An arginine sat midway along a strand of the target, ribosomal protein uS17 from Pelobacter propionicus, among lysines and a few hydrophobic side chains. This surface was the site for an antibody Fv.

Target: MSERGHRRTQNGVVVSDKMDKTVVVKVDRLIKHPVYNKYIKRSAKYKVHDENNVCKIGDRVQIIECRPLSKDKRWNLKQISN

Starting Fv: VH: QVQLQESGPGLVKPSETLSLTCTVSGGSITNRDFGWGWIRQPPGKGLEWIGSIFYTGRTYYNPSLKSRVTISVDTSKNQFSLKMNSMTAADTAVYYCARTTVYGFEDDPEPQGDGFDYWGQGTLVTVSS VL: QSALTQPPSVSGAPGQRVAISCTGSSANIDDGNPVHWYQQLPRTAPKLLIYGENIRPSGVPDRFSGSQSGTSASLVITGLQPEDEADYFCQSTDFFSYASVFGTGTKVTVL

The predicted pose of the binder on its target:
């Protein structure tokens, strides 16, 4: 019997792999600006745990929300989706 | 209409700590749509971002200043503040506070800022013995 | 420390078109990480002039326009007027550090 969580997942592209067990993933979103009320494209960047250092810059990845692994890191690598 | 006003000493001795406060009126500092930043400008030079604080308490600092900067919020007074340790003559500048817009997930612990749409008038801080 | 690069100055006669470039890197300017522009009149605070590549806040004349391609952005002033004489700064966000990064600044002189 699997344990079910309500963790968010996101898809993005790896833009940095310079850190040990950590990559930076860029996630594009369409958001509504709170003042100008227009939909605009913005990119959020996340530090993502990559336990085995398998990600390379340019990889398309799915990331999953987790308990904080460090001050800035609360996402795990779920899969590489290239 | 949101207005921002810097206050604090105009003269600081070398090695001492600068303490500035920005008072926000016409809007709430706890509004999740906005973040709050400090930017400085040495006389005759360009703009340098010092740091920003967001509704979650998350702070970001200019990497070159991070070791000596602290930004904090006093929600009861609708104010945010800058402390900068170990001031030198190179820190002489006009200091501005400003509002930025925020985007990201609702309740995102890593809110991200954008452009600065409202600025204070600025306060000159001179570092001199 | 890293600043976006702008020309130190540009000039034009009244009515002319001037353009100000802003050059960054893939870490701070791309298609989801837009450039904002500020006008700073002498002895005043900067004022947001262009938001999010090409949006004009209320009260900004339509002779000001912005555009962005690759890791560069441009502010264009058409129909240059004497009151446009000011310093202009671009700004974006570095997506590794989340730091706000300002350009080096451009002085526009109206001849």
């Amino acid at each position: 019997m699997s344990e079910r969580g309500h963790r968010r997942t996101q898809n993005g592209v790896v833009v940095s792999d310079k850190m040990d067990k950590t990559v930076v993933v860029k996630v594009d979103r369409l958001i509504k600006h709170p003042v100008y009320n227009k939909y605009i494209k913005r990119s959020a960047k996340y530090k993502v745990h990559d336990e085995n250092n398998v990600c390379k810059i340019g990889d398309r990845v799915q990331i999953i929300e987790c308990r904080p692994l460090s001050k800035d890191k609360r996402w795990n690598l779920k899969q590489i989706s290239n | 209409q949101v207005q921002l006003q810097e206050s604090g000493p105009g003269l600081v001795k070398p090695s001492e700590t600068l303490s500035l406060t920005c008072t926000v009126s016409g809007g709430s500092i706890t509004n999740r749509d906005f973040g709050w930043g400090w930017i400085r400008q040495p006389p005759g030079k360009g703009l340098e971002w010092i740091g920003s604080i967001f509704y979650t308490g998350r702070t970001y600092y200019n990497p070159s200043l991070k070791s000596r900067v602290t930004i904090s919020v006093d929600t009861s007074k609708n104010q945010f503040s800058l402390k900068m340790n170990s001031m030198t003559a190179a820190d002489t500048a006009v200091y501005y506070c400003a509002r930025t817009t925020v985007y990201g997930f609702e309740d995102d612990p890593e809110p991200q800022g954008d452009g600065f749409d409202y600025w204070g008038q600025g306060t000159l801080v001179t570092v001199s013995s | 420390q890293s600043a976006l690069t702008q020309p130190p100055s540009v000039s034009g006669a009244p009515g002319q078109r001037v353009a100000i470039s802003c050059t960054g890197s893939s870490a701070n300017i791309d298609d989801g990480n837009p450039v904002h522009w500020y006008q700073q009149l002498p002895r005043t605070a900067p004022k947001l002039l262009i938001y999010g590549e090409n949006i004009r806040p209320s009260g900004v004349p339509d002779r000001f326009s912005g555009s962005q391609s690759g890791t560069s952005a441009s502010l264009v002033i058409t129909g240059l007027q004497p009151e446009d004489e000011a310093d202009y700064f671009c700004q974006s966000t570095d997506f590794f550090s989340y730091a706000s990064v300002f350009g080096t600044g451009t002085k526009v002189t109206v001849l």

All structures and binding changes here came from computer prediction, and none was measured at the bench. Each trial was compared with the parent, the best design up to that point. Antibody residues are marked VH or VL and numbered sequentially along each chain; unmarked residues, such as that arginine, Arg42, are the target's.

## Trial 1: VL H36D

VL H36D left the predicted hold on the target about as it was. The CDR-L1 histidine had only grazed Arg42, and the aspartate made no lasting contact, so its negative charge apparently went unused.

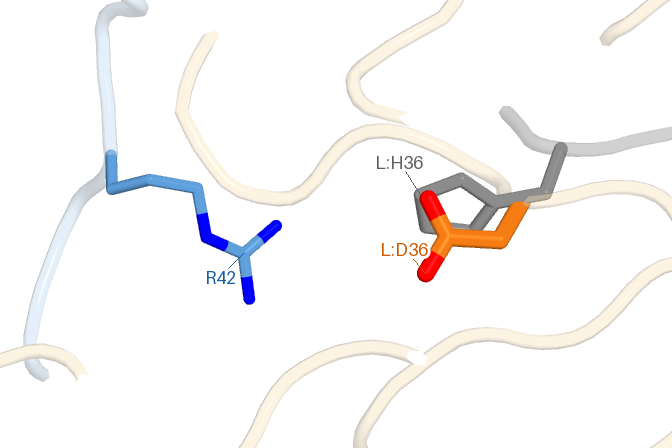
VL H36D near Arg42, with the old side chain gray, the new one orange and target residues blue. In every panel, a dashed line is a polar contact in that particular model; the text goes by what most predictions agree on, which may be fewer bonds.

## Trial 2: VL D31G

The predicted effect of VL D31G was unfavorable. The CDR-L1 aspartate had formed a salt bridge with Lys41. Glycine removes that charge and makes a loop more flexible, and either could have hurt, but the variant could not be placed reliably enough to tell.

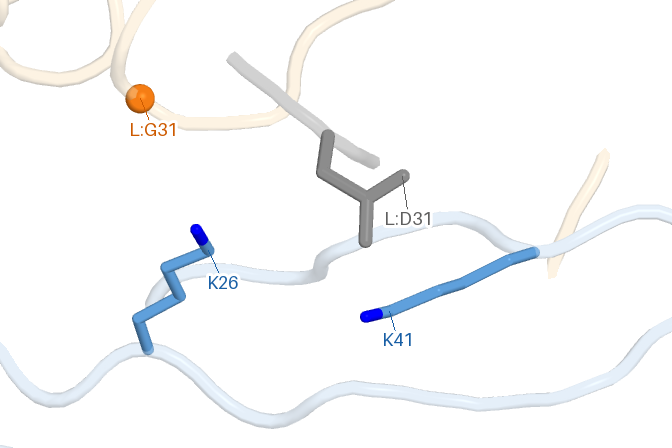
VL D31G overlaid on the parent's pose, with Lys26 and Lys41.

## Trial 3: VL Y98F

With VL Y98F, the Fv was expected to bind about equally well. The CDR-L3 tyrosine had hydrogen-bonded to the backbone of Lys45, while phenylalanine, lacking the hydroxyl, merely brushed that residue. The bond seemed dispensable.

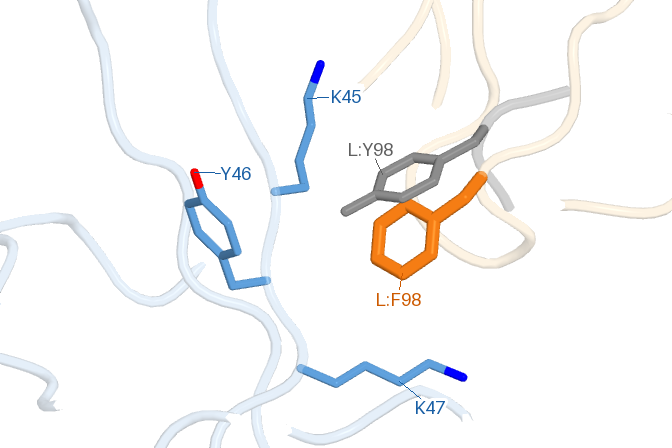
VL Y98F beside Lys45, Tyr46 and Lys47.

## Trial 4: VH Y103F

The VH Y103F variant gained predicted affinity and became the parent. This CDR-H3 ring still lay against Ile31 and Arg42, but gave up a hydrogen bond to the Ser43 backbone. A purely nonpolar ring may have suited the spot better, since burying a hydroxyl means stripping away its water.

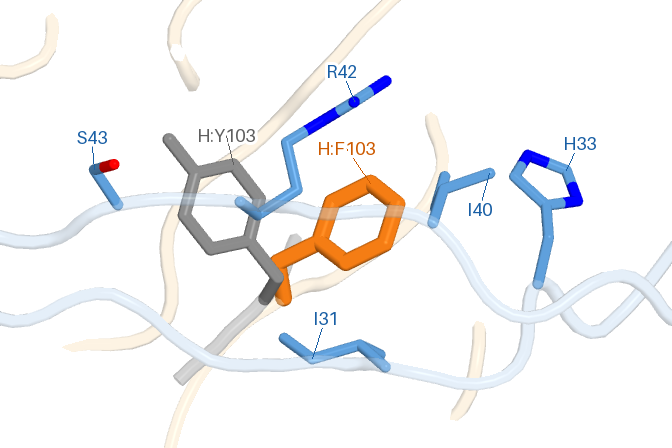
VH Y103F with Ile31, His33, Arg42 and Ser43.

## Trial 5: VL F96L

VL F96L was roughly neutral for predicted binding. The CDR-L3 phenylalanine had rested on Val24, whereas the smaller leucine only skimmed Ser16, Val24 and Lys47. New CDR-H3 contacts with Lys45, Tyr46 and Arg74 may have offset the looser fit.

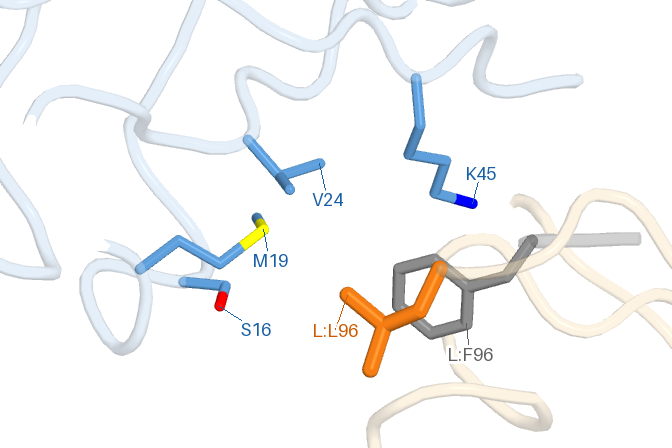
VL F96L near Ser16, Val24 and Lys45.

## Trial 6: VL F95Q

VL F95Q pushed predicted binding neither up nor down. The CDR-L3 ring had leaned on Ser43 and Lys45; glutamine kept the Lys45 contact and hydrogen-bonded to the Ser43 backbone. It looked like an even trade, and the parent stayed.

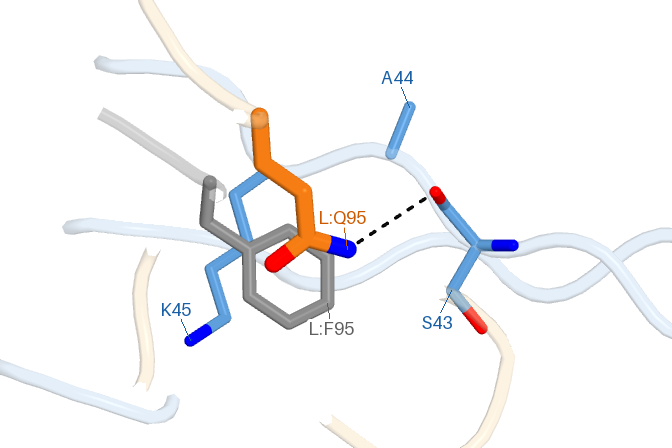
VL F95Q alongside Ser43, Ala44 and Lys45.

## Trial 7: VH F34I and VH D108E

Together, VH F34I and VH D108E tightened the predicted hold, and both were carried forward. In CDR-H1, isoleucine lost the phenylalanine's contact with Val35. In CDR-H3, the longer glutamate reached Ala44, where aspartate had had no stable partner. The pose also shifted, bringing VH Phe103 against His33 and Pro34, and VH Phe105 against Val27. This trial alone could not divide the credit.

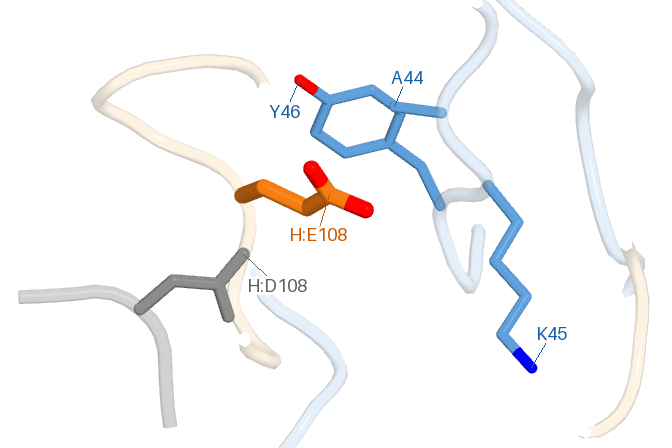
VH D108E with Ala44, Lys45 and Tyr46, the old binder overlaid on the new pose.

## Trial 8: VH D114N

VH D114N was strongly unfavorable for predicted binding. This CDR-H3 aspartate had made a salt bridge with Arg42 and a hydrogen bond with His33. Asparagine, similar in size but uncharged, lost both and hardly reached Arg42, which pointed to the charge as the important feature.

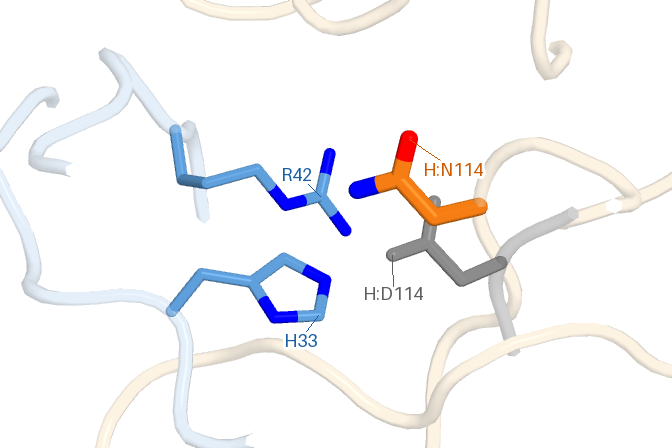
VH D114N with His33 and Arg42.

## Trial 9: VH Q112R

With VH Q112R, binding was predicted to stay about the same, so the parent was kept. The CDR-H3 glutamine had hydrogen-bonded to Arg42 and the Ser43 backbone. Arginine preserved the backbone bond but set a positive charge beside Arg42. Nearby changes were mixed: VH Phe103 reached Lys32, while VH Asp114 lost His33.

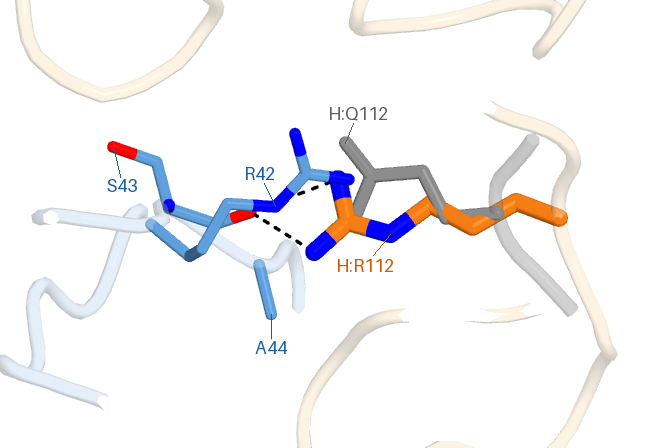
VH Q112R beside Arg42, Ser43 and Ala44.

## Trial 10: VH F105P

The VH F105P variant lost predicted affinity. The CDR-H3 phenylalanine had covered a broad patch, including Val27, Arg29, Ile31 and the strand around Arg42. Proline kept only Ile31 and Ala44. It was probably too small to fill the space, and it may also have constrained the loop.

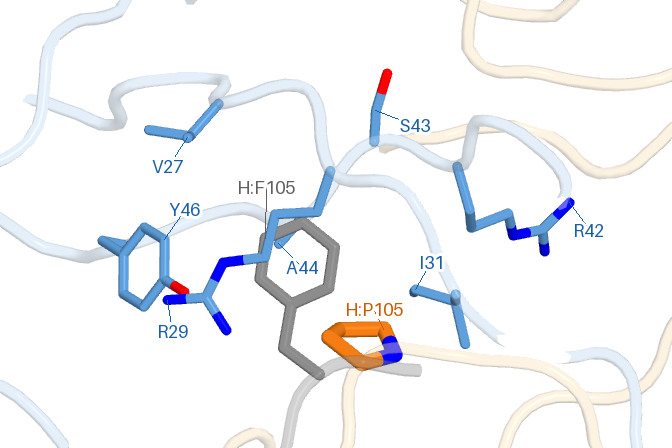
VH F105P with Val27, Arg29, Ile31, Arg42 and Ala44.

## Trial 11: VH D114Q

VH D114Q severely hindered predicted binding. Glutamine kept neither the Arg42 salt bridge nor the His33 bond, and VH Gln112 lost its hydrogen bonds too. New backbone bonds from CDR-L1 did not make up for this. With both neutral amides faring badly, the carboxylate was the likely requirement.

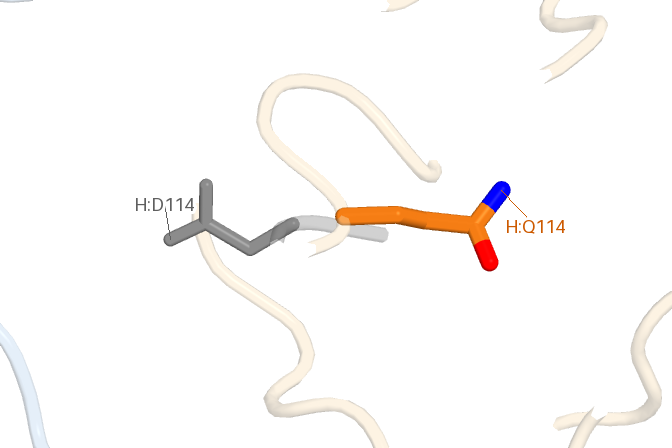
VH D114Q, with the old binder overlaid on the new pose and no target residue close enough to draw.

## Trial 12: VH I34F

VH I34F pushed predicted binding upward and entered the parent. The restored phenylalanine met Val35 again, where isoleucine had had no consistent contact. VH Asp33 regained Pro34, and VH Glu108 exchanged Ala44 for a hydrogen bond to Tyr46. This design differed from that of trial 4 only by VH D108E, so the glutamate evidently accounted for the gain in trial 7.

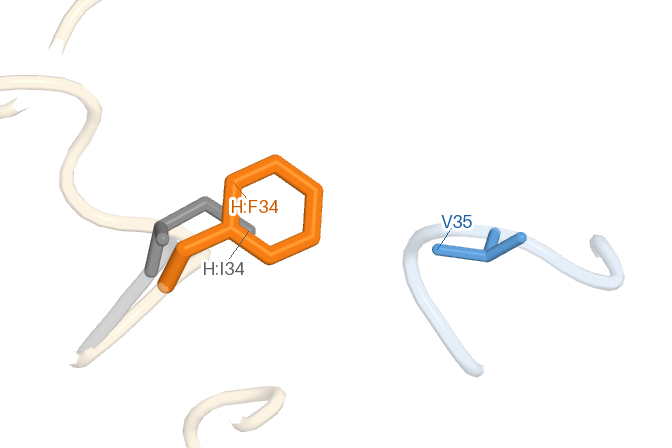
VH I34F with Val35, the old binder overlaid on the new pose.

## Trial 13: VH Q112R

In this parent, VH Q112R tightened the predicted hold and was kept. The glutamine now had no steady partner, so there was little to lose. Arginine lay against Arg42 and hydrogen-bonded to the Ser43 backbone, while VL Asn33 gained a bond to Arg42. Those contacts apparently outweighed the like charges, whereas in trial 9 arginine had displaced a glutamine that was already engaged.

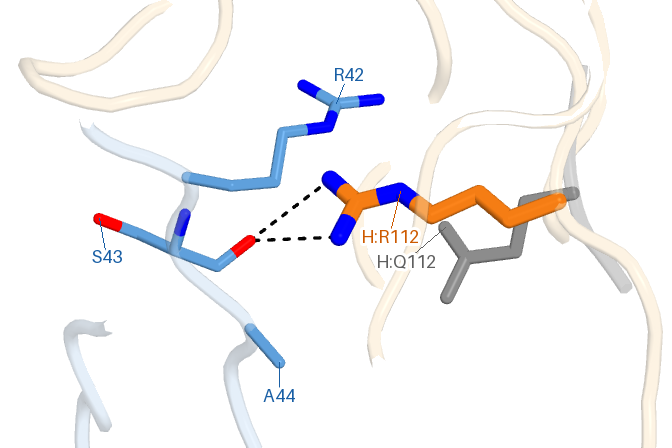
VH Q112R next to Arg42, Ser43 and Ala44.

## Trial 14: VH T56N

VH T56N had a neutral predicted effect. Neither threonine nor asparagine engaged the target from this CDR-H2 position, so the replacement had little to act on.

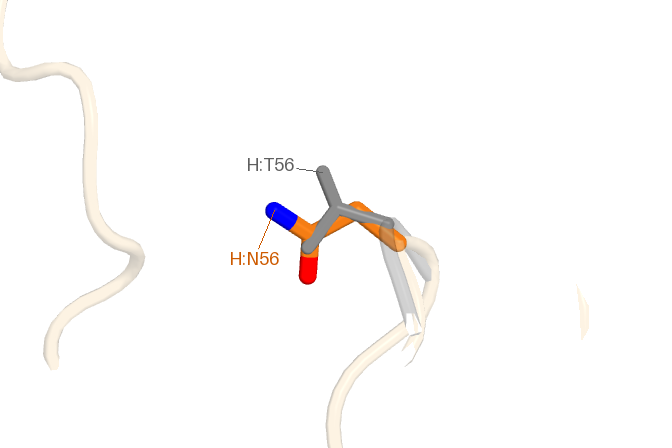
VH T56N, with no target residue near enough to draw.

## Trial 15: VL P34R

With VL P34R, the Fv was expected to bind far worse. The CDR-L1 proline had sat just at the edge of Arg42; arginine instead grazed His6 and Arg8 in a shifted pose. VL Asp30 lost its salt bridge with Lys45, and VH Phe105 left Arg42. A bulky cation may have been unwelcome here, or the loop may have needed proline's rigidity.

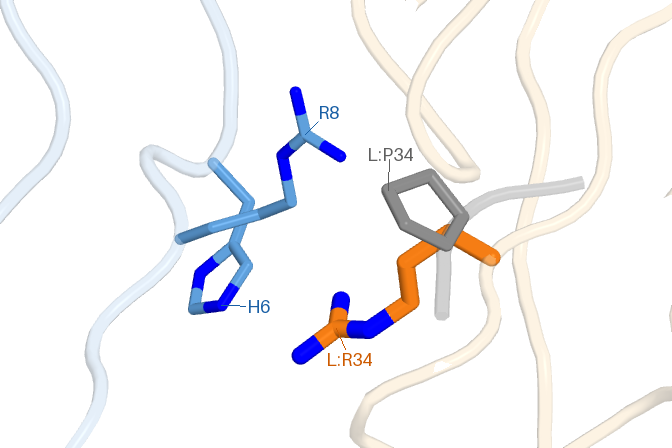
VL P34R with His6 and Arg8, the old binder overlaid on the new pose.

## What the target wants

The best design came from trial 13 and carried VH Y103F, D108E and Q112R. It was predicted to bind far better than the start, with a confidently modelled interface.

Final Fv: VH: QVQLQESGPGLVKPSETLSLTCTVSGGSITNRDFGWGWIRQPPGKGLEWIGSIFYTGRTYYNPSLKSRVTISVDTSKNQFSLKMNSMTAADTAVYYCARTTVFGFEDEPEPRGDGFDYWGQGTLVTVSS VL: QSALTQPPSVSGAPGQRVAISCTGSSANIDDGNPVHWYQQLPRTAPKLLIYGENIRPSGVPDRFSGSQSGTSASLVITGLQPEDEADYFCQSTDFFSYASVFGTGTKVTVL

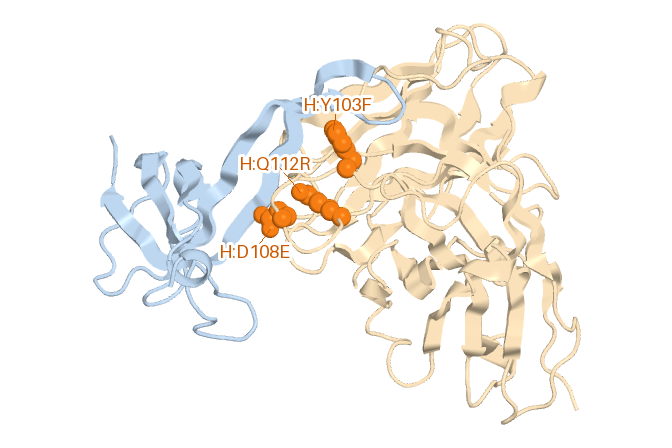
The final complex, with the target pale blue, the binder pale orange and side chains changed from the start as orange spheres.

The predictions favored aromatic rings on the target's hydrophobic patches: VH Phe103 at Ile31 and Arg42, VH Phe105 across Val27 to Ala44, and VH Phe34 at Val35. They also favored acids facing this basic surface, notably VL Asp31 at Lys41 and VH Asp114, although the latter's Arg42 bridge was not among the final model's contacts. Longer side chains suited two CDR-H3 positions: glutamate at VH 108, reaching Tyr46, and, with VH Phe34 present, arginine at VH 112, reaching the Ser43 backbone.

VL 36, 95, 96 and 98 and VH 56 tolerated the replacements tried. The changes to avoid, by these predictions, were neutralizing VH Asp114, putting proline at VH 105 or glycine at VL 31, and replacing VL Pro34 with arginine.